# Fitting an antibody to the strands of a NUDIX hydrolase

A protein surface that mixes exposed β-strand backbone, small hydrophobic side chains and carboxylates makes competing demands on a binder. Polar groups need new partners when water is displaced, while nonpolar patches need a close fit. Such a site, on a NUDIX hydrolase from Alphaproteobacteria, was the target of an antibody Fv. All structures and outcomes here were computational, predicted by a model rather than measured in an assay.

Target sequence: MRSDLVDVTVRLHHETNRAVLGSTDGDREKAVWIPKSACEIEPGAGKATHTLTLPERVAIEKGLV

Starting Fv: VH: QVQLVQSGAEVKKPGSSVKVSCKASGGTSINLAISWVRQAPGQGLEWMGWILIRSGTANYAQKFQGRVIITADESSNTAYMELNSLKSEDTAVYYCAKNRVRIGLFGQVYGPVAMEIWGQGTMVTVSS VL: DIVLTQTPLSLPVSLGDQASISCRSSQSLVESDGKSYLHWYLQKPGQSPKLLIYKASKRYSGVPDRFSGSGSGTDFTLKISRVEAEDLGVYFCSQSLLNYPITFGAGTKLELK

Folding the sequences together gives this model.
Amino acid sequence: MRSDLVDVTVRLHHETNRAVLGSTDGDREKAVWIPKSACEIEPGAGKATHTLTLPERVAIEKGLV
Amino acid sequence: QVQLVQSGAEVKKPGSSVKVSCKASGGTSINLAISWVRQAPGQGLEWMGWILIRSGTANYAQKFQGRVIITADESSNTAYMELNSLKSEDTAVYYCAKNRVRIGLFGQVYGPVAMEIWGQGTMVTVSS
Amino acid sequence: DIVLTQTPLSLPVSLGDQASISCRSSQSLVESDGKSYLHWYLQKPGQSPKLLIYKASKRYSGVPDRFSGSGSGTDFTLKISRVEAEDLGVYFCSQSLLNYPITFGAGTKLELK
Repeated sequence: MRSDLVDVTVRLHHETNRAVLGSTDGDREKAVWIPKSACEIEPGAGKATHTLTLPERVAIEKGLV
Repeated sequence: QVQLVQSGAEVKKPGSSVKVSCKASGGTSINLAISWVRQAPGQGLEWMGWILIRSGTANYAQKFQGRVIITADESSNTAYMELNSLKSEDTAVYYCAKNRVRIGLFGQVYGPVAMEIWGQGTMVTVSS
Repeated sequence: DIVLTQTPLSLPVSLGDQASISCRSSQSLVESDGKSYLHWYLQKPGQSPKLLIYKASKRYSGVPDRFSGSGSGTDFTLKISRVEAEDLGVYFCSQSLLNYPITFGAGTKLELK
């Protein structure tokens, strides 16, 4: 069963080759690691926000929505 | 995956109204967004508006503002499109479709993206 | 409203041909995330439209890799590397730029010669 995708705006705090550290409210203490294999990550025009495309189930599990 | 099932075909007279239903089932999306799109015979696609089922908040294309009412029933995961003051040029297949949604920094849904899943369509014929 | 102009309106092909369909937007479809919010749909005869490509170049789940999308800003192309019988129908581009009503191109009918 295919999972429904959502586009989530996040603040990126850190990025490695395999994962990104993002928060939905800009608070680094609430930021979560999202594997790049679990999402599409698009560079934003500004540094403050980026769009993650990922399954809604994963976004819920990570507390992003 | 979500499936969208629409109500059956309708034949209407000019000046009347039609209400088409679109029931979502099979998936578990908490941010279910439904667009309505119509296609007159032999013509292209025309977007009418969208609704977020959970909030019941609808947005309309300018052309349809004042004539179309889009509503939802969250308990049944059903969206509705009502088109009033029907004319012969409203003869078309009416589709509902589930949108990818944009979710903002504080979890709010603020706009539709691509239409990922489509209903089967509902033929509405307006004839005098 | 944002106008999308598709060319050609009719594209006769033989099976196995490469096919290319153009979509031009009346304004840029790029958002702050650097992506163009242009999507491609296929409507096969007697069926509802189905999503093929989203955000200019991303294949939707289950779409064969012979379909590819390219372009950014105002000019976009959908390519089919080898047309199969199941690919016949009408192709629509569509935009979903934030805060604009969704619009569609007029469609391109891919049909056998």

Residues were numbered sequentially along each chain, without an antibody numbering scheme. Initially, CDR-H3 lay along the target strand around D7 and T9, CDR-H1 met target E56 on a helix, and the light chain faced target E40 and E42. Each candidate was made from, and compared with, the best design so far, called the incumbent.

## Candidate 1

Heavy-chain R102K, I103E and G104Y were strongly disfavored by the calculation. I103 had paired its backbone with target D7 and T9 and rested against target V8 and V65, while its neighbors only grazed the strand. No reliable pose emerged. A carboxylate among valines, or a ring in place of glycine, could have disturbed the pairing.

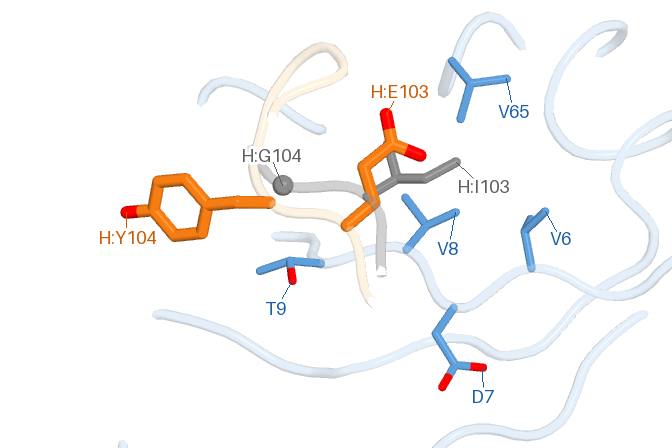
Heavy-chain I103E and G104Y laid onto the earlier pose near target D7, V8, T9 and V65, with old side chains gray, new ones orange and target residues blue. The close-ups each come from a single predicted structure, whose polar contacts are dashed; the text follows the consensus of the predictions, so the two can differ.

## Candidate 2

With heavy-chain I103N and Y110N, the modelled interface deteriorated. Asparagine put a polar amide where I103 had met target valines, and it was much shorter than Y110, which had hydrogen-bonded to target T9. Either change might have mattered, but the new pose was too uncertain to tell.

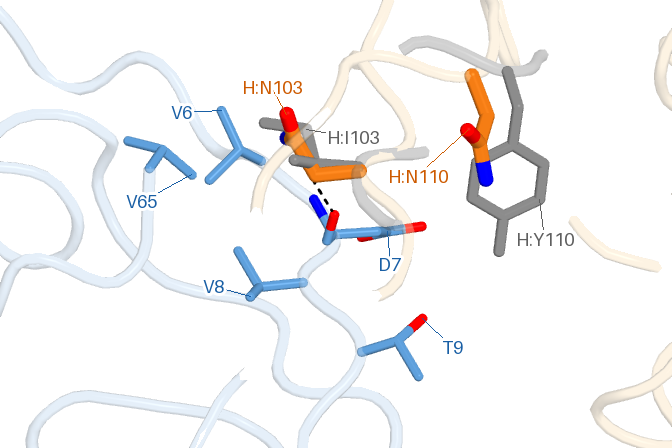
Heavy-chain I103N and Y110N beside target D7, V8, T9 and V65.

## Candidate 3

The calculation disfavored heavy-chain L105F combined with light-chain S32R. L105 had nestled among target T9, V10, T24 and T49, whereas S32 had no persistent partner. The candidate could not be placed with confidence; a rigid phenyl ring may have fitted poorly in the leucine's space.

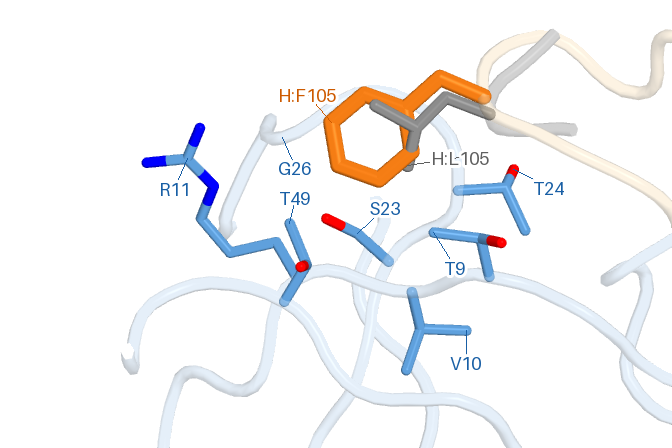
Heavy-chain L105F among target T9, V10, T24 and T49.

## Candidate 4

Heavy-chain N31Y and V101H, together with light-chain Y54R, made the modelled interface deteriorate. N31 had brushed target E56, V101 had paired backbones with target D7, and Y54 had hydrogen-bonded to target E40. Arginine could in principle complement that glutamate, but no dependable pose showed such a pairing or singled out a cause.

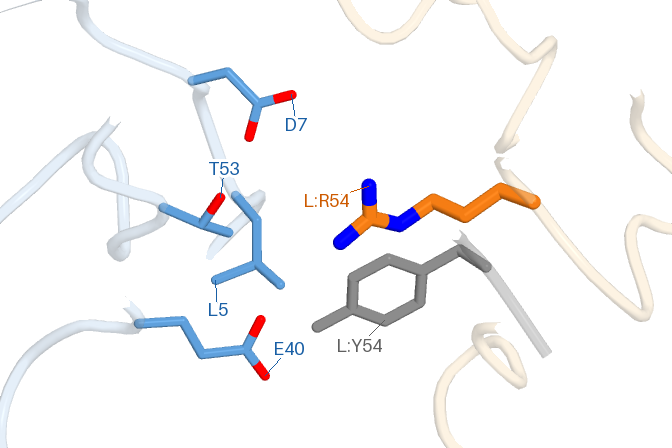
Light-chain Y54R near target L5, D7, E40 and T53.

## Candidate 5

Heavy-chain I30N with light-chain Y37F was disfavored. I30 had bonded to target E56 through its backbone, which asparagine could also supply, and Y37 had only skimmed target D7. These contacts did not explain the result, and the new arrangement was unresolved.

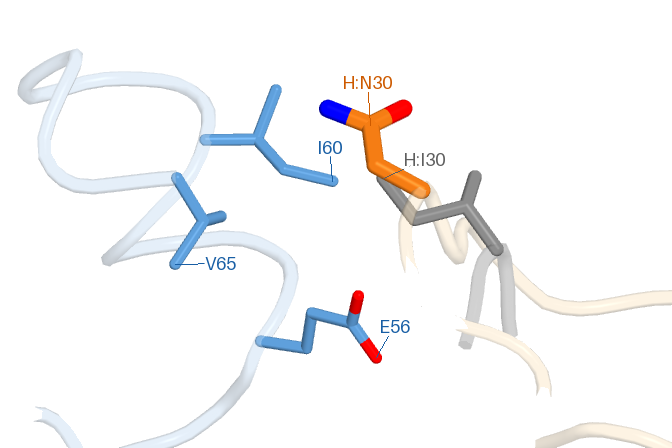
Heavy-chain I30N near target E56, I60 and V65.

## Candidate 6

The modelled interface deteriorated under heavy-chain G26N, N31R and I103L, and no trustworthy pose remained. G26 and N31 had made little or no contact. Leucine kept position 103 hydrophobic but moved the side-chain branch away from the backbone, possibly weakening the strand conformation that isoleucine tends to support.

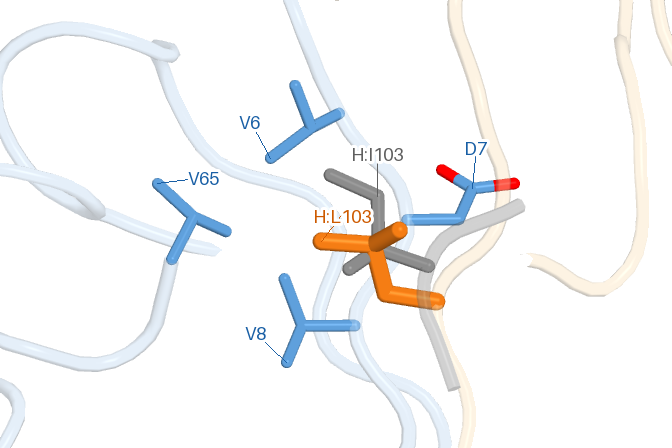
Heavy-chain I103L beside target V6, D7, V8 and V65.

## Candidate 7

Heavy-chain V101I and light-chain Y37W were also disfavored by the calculation. Both enlarged residues near target D7, where V101 had made backbone hydrogen bonds and Y37 a glancing contact. Crowding was plausible, although the placement was too doubtful to confirm it.

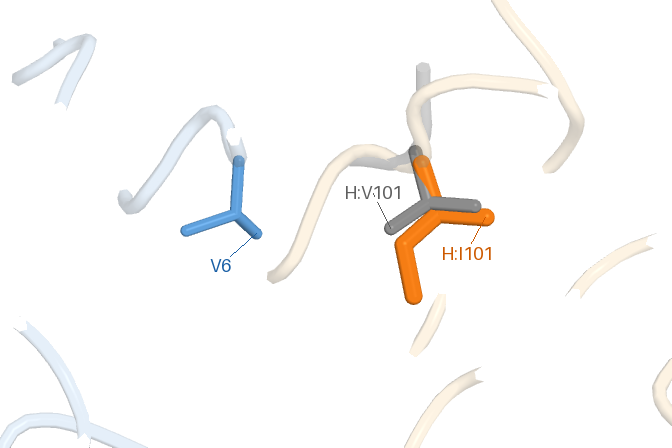
Heavy-chain V101I beside target V6.

## Candidate 8

With heavy-chain S29D, L105R and Y110F, the modelled interface deteriorated sharply. Aspartate put negative charge where S29 had hydrogen-bonded to target E56, arginine brought charge into the niche around target V10, and phenylalanine lacked the hydroxyl that had reached target T9. Without a credible pose, these possible costs could not be separated.

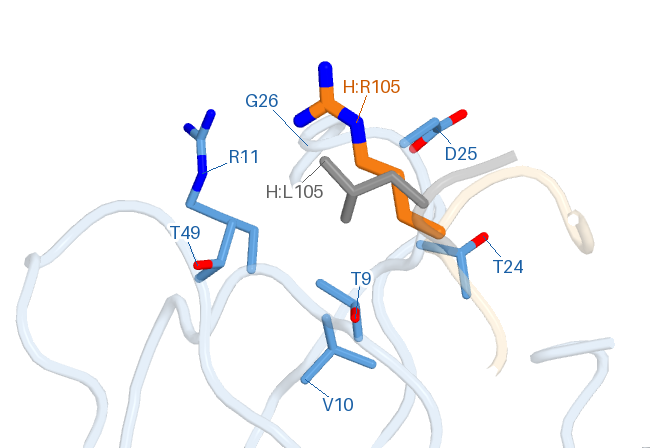
Heavy-chain L105R laid onto the earlier pose near target T9, V10, T24 and T49.

## Candidate 9

The calculation disfavored heavy-chain I30K paired with light-chain D33N. Lysine introduced positive charge near target E56, where I30 had made a backbone bond, and asparagine neutralized the group that had hydrogen-bonded to target T51. Neither change was an obvious mismatch, and the uncertain pose offered no explanation.

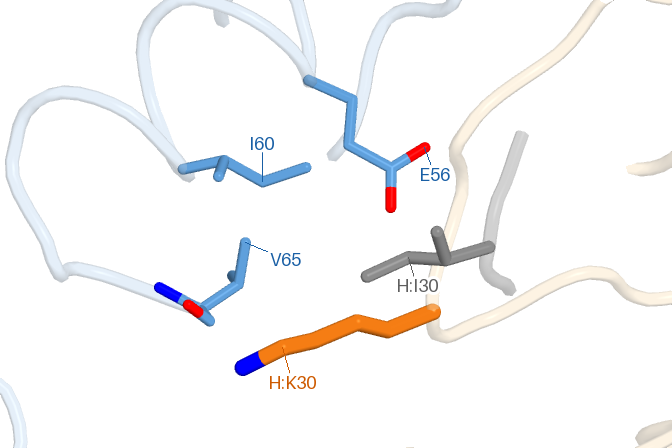
Heavy-chain I30K near target E56, I60 and V65.

## Candidate 10

Heavy-chain K98R with light-chain D33N and Y54D made the modelled interface deteriorate. K98 had just reached target D4, and D33 had bonded to target T51. Replacing Y54, a partner of target E40, with aspartate probably invited repulsion, though no firm pose was obtained. The starting design remained the incumbent.

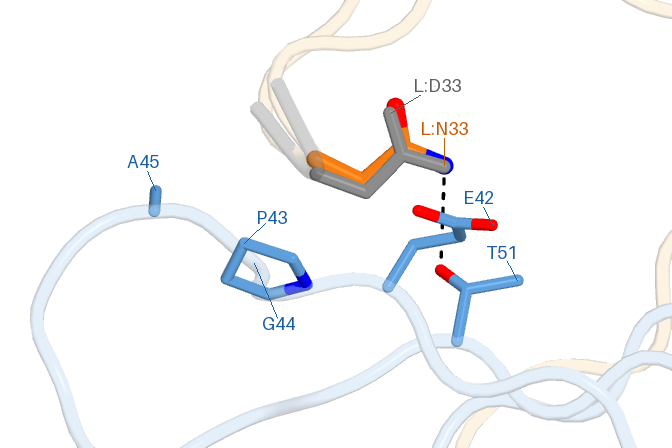
Light-chain D33N near target E42, P43 and T51.

## Candidate 11

Heavy-chain I30K and R100H greatly improved the modelled interface, and this candidate became the incumbent. K30 kept the backbone bond to target E56, lay against target I60 and V65, and hydrogen-bonded to the V65 backbone. Lysine suited this spot, apparently because it offered both a hydrocarbon stem and a polar tip. H100 preserved contact with target L5, V6 and D7, trading the salt bridge to D7 for a hydrogen bond.

Elsewhere, heavy-chain E116 gained contacts with target D4 and L5, while heavy-chain Y110 released target T9 and light-chain D33 released target T51. Since I30K had been disfavored alongside D33N, its companion mutation evidently mattered.

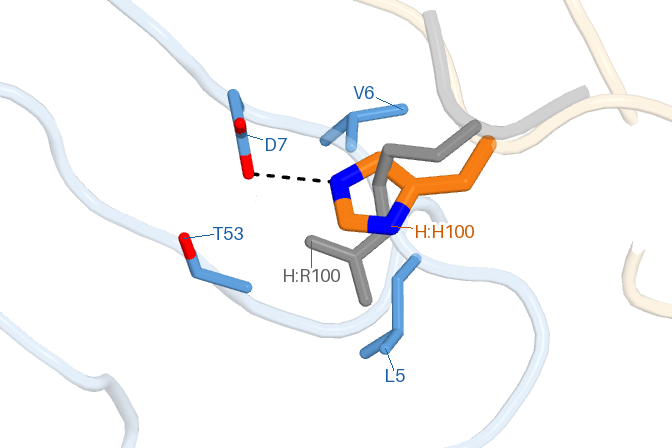
Heavy-chain R100H beside target L5, V6, D7 and T53.

## Candidate 12

The calculation strongly disfavored heavy-chain R102Y and F106L. R102 had only grazed target D7, while F106 had paired backbones with target T24 and leaned on target D25. Removing a positive charge near the aspartate may have hurt, but there was no convincing pose in which to examine either mutation.

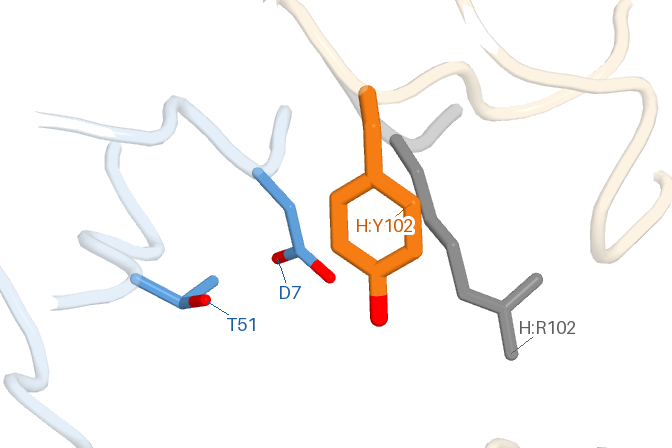
Heavy-chain R102Y near target D7 and T51.

## Candidate 13

Under heavy-chain K30F and L105Q, the modelled interface deteriorated. F30 lost the lysine's hydrogen bonds and only brushed target E56 and I60. Q105 retained target T24 but let go of T9 and V10, suggesting that an amide replaced leucine poorly. Heavy-chain I103 also lost target V8, and heavy-chain F106 its bond to target T24. Light-chain gains at target K47 and T51 did not compensate.

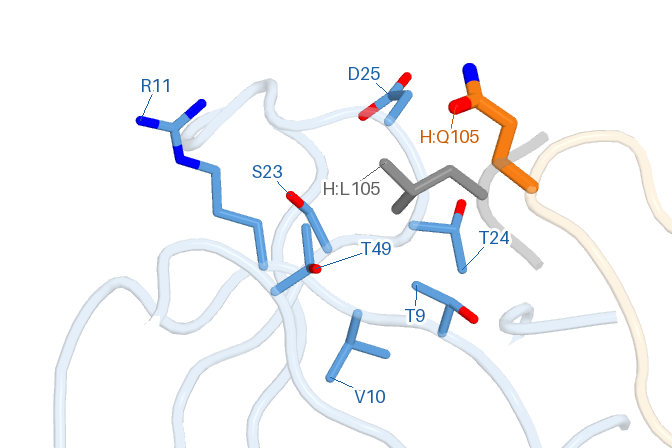
Heavy-chain L105Q among target T9, V10 and T24.

## Candidate 14

Heavy-chain F106G and M115L with light-chain K35R were favored, and all were carried forward in the new incumbent. G106 gave up contact with target D25 but kept the backbone bond to target T24, so that bond did not require the ring. R35 maintained the salt bridge to target E42, and position 115 had no lasting contact before or after.

A hydrogen bond from heavy-chain I103 to target T9 disappeared, as did a salt bridge from light-chain K58 to target E40. The contacts therefore did not account for the gain.

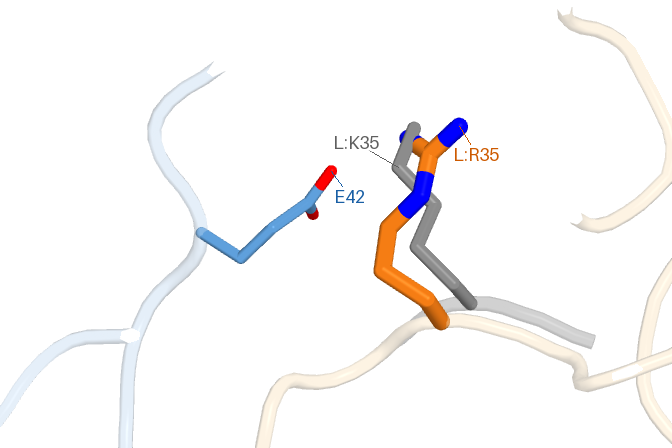
Light-chain K35R beside target E42.

## Candidate 15

The modelled interface deteriorated with heavy-chain T28V, I103L and L105I. Position 28 stayed at the fringe of target E56. L103 still touched target V6, V8 and V65 but lost backbone pairing with T9, and I105 kept only a faint contact with target T24. Backbone bonds from heavy-chain G106 to target T24 and from heavy-chain K30 to target V65 also vanished. Because leucine and isoleucine are isomers, the losses suggested that branching mattered as well as hydrophobicity.

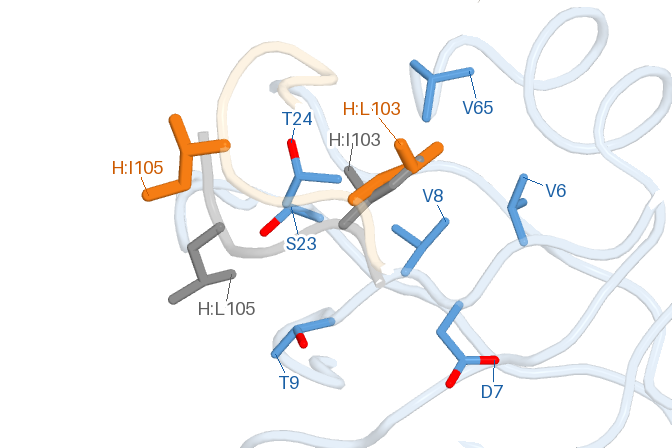
Heavy-chain I103L and L105I near target V6, V8, T9 and T24.

## Candidate 16

Heavy-chain K30L and I103R with light-chain Y37W were heavily disfavored, and the pose became unreliable. Leucine lacked the amino group that could bond to the backbone of target V65, arginine placed charge among target V6, V8 and V65, and tryptophan added bulk near target D7. Any of these could have contributed.

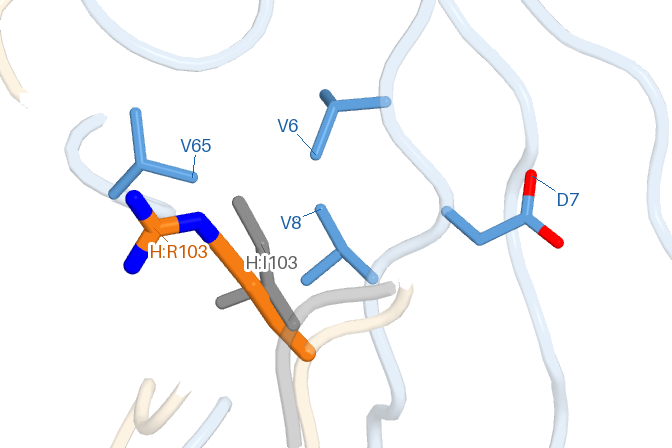
Heavy-chain I103R among target V6, D7, V8 and V65.

## Candidate 17

Heavy-chain N31Y and P112I with light-chain I102V improved the modelled interface, producing a new incumbent. Y31 kept the backbone bond to target E56 and exchanged the asparagine's side-chain hydrogen bond for packing against target E56 and V65. Heavy-chain Q1 and V2 gained contacts with target S3 and D4, while heavy-chain K30 and I103 withdrew from target V65.

The broad ring plausibly helped, but N31Y had also appeared in disfavored candidate 4. The other mutations made no sustained contact and might have acted through loop shape.

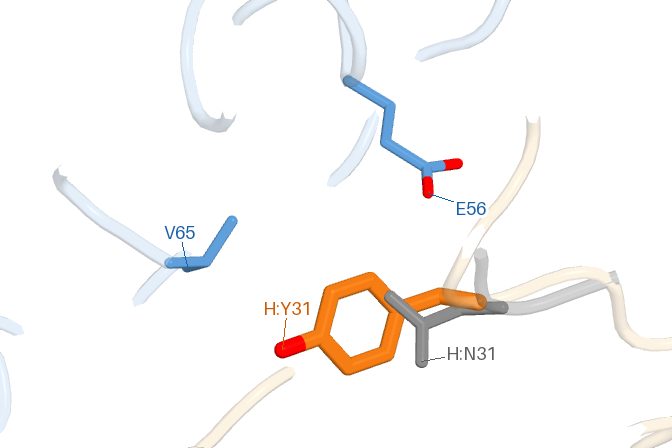
Heavy-chain N31Y beside target E56 and V65.

## Candidate 18

The calculation disfavored heavy-chain Y31N and E116D. N31 regained its hydrogen bond to target E56 but lost the ring's packing. E116 had bonded to the backbone of target D4 and L5 and lain against both. The shorter aspartate lost these contacts yet stayed near the negative charge of D4, apparently keeping the repulsion without the compensation.

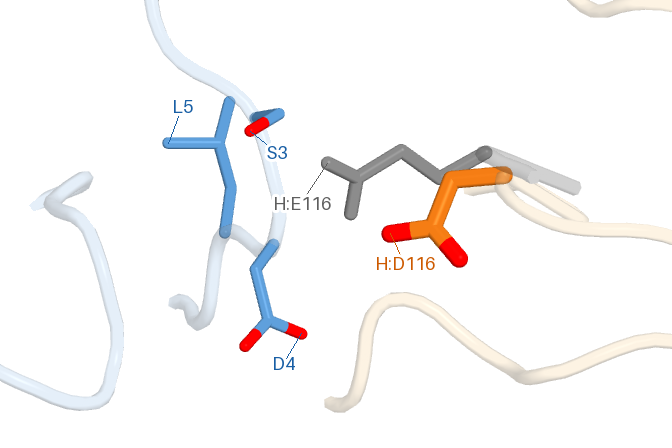
Heavy-chain E116D near target S3, D4 and L5.

## The resulting design

Candidate 17 was the overall best, strongly favored over the start and with a confidently predicted interface. It carried heavy-chain I30K, N31Y, R100H, F106G, P112I and M115L, and light-chain K35R and I102V.

Final Fv: VH: QVQLVQSGAEVKKPGSSVKVSCKASGGTSKYLAISWVRQAPGQGLEWMGWILIRSGTANYAQKFQGRVIITADESSNTAYMELNSLKSEDTAVYYCAKNHVRIGLGGQVYGIVALEIWGQGTMVTVSS VL: DIVLTQTPLSLPVSLGDQASISCRSSQSLVESDGRSYLHWYLQKPGQSPKLLIYKASKRYSGVPDRFSGSGSGTDFTLKISRVEAEDLGVYFCSQSLLNYPVTFGAGTKLELK

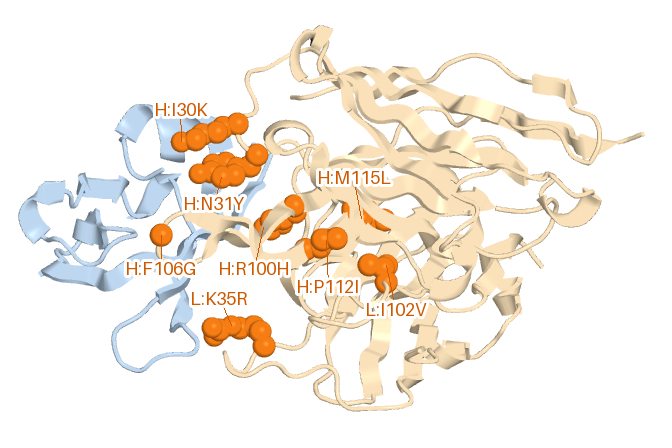
The final complex, with the target pale blue, the binder pale orange and side chains differing from the start as orange spheres.

## What the target asked of a binder

The predictions favored a CDR-H3 that paired backbones with the target: heavy-chain V101 and I103 with target D7 and T9, and heavy-chain G106 with target T24. Isoleucine at heavy-chain 103 covered target V6 and V8, leucine at 105 fitted target T9, V10 and T24, and histidine at 100 combined packing with a hydrogen bond to target D7.

Around this core, the favored design placed heavy-chain S29, K30 and Y31 against target E56, I60 and V65, and a glutamate at heavy-chain 116 long enough to reach the backbone of target D4 and L5. Positive side chains answered the carboxylates: heavy-chain K98 met target D4, and light-chain R35, K55 and K58 met target D7, E40 and E42 between them.

Because mutations always came in groups, these preferences were inferences. The predictions argued against charged, polar or reshaped side chains at heavy-chain 103 and 105, added bulk at heavy-chain 101, a shorter acid at heavy-chain 116, and new negative charge facing target E40 or E56.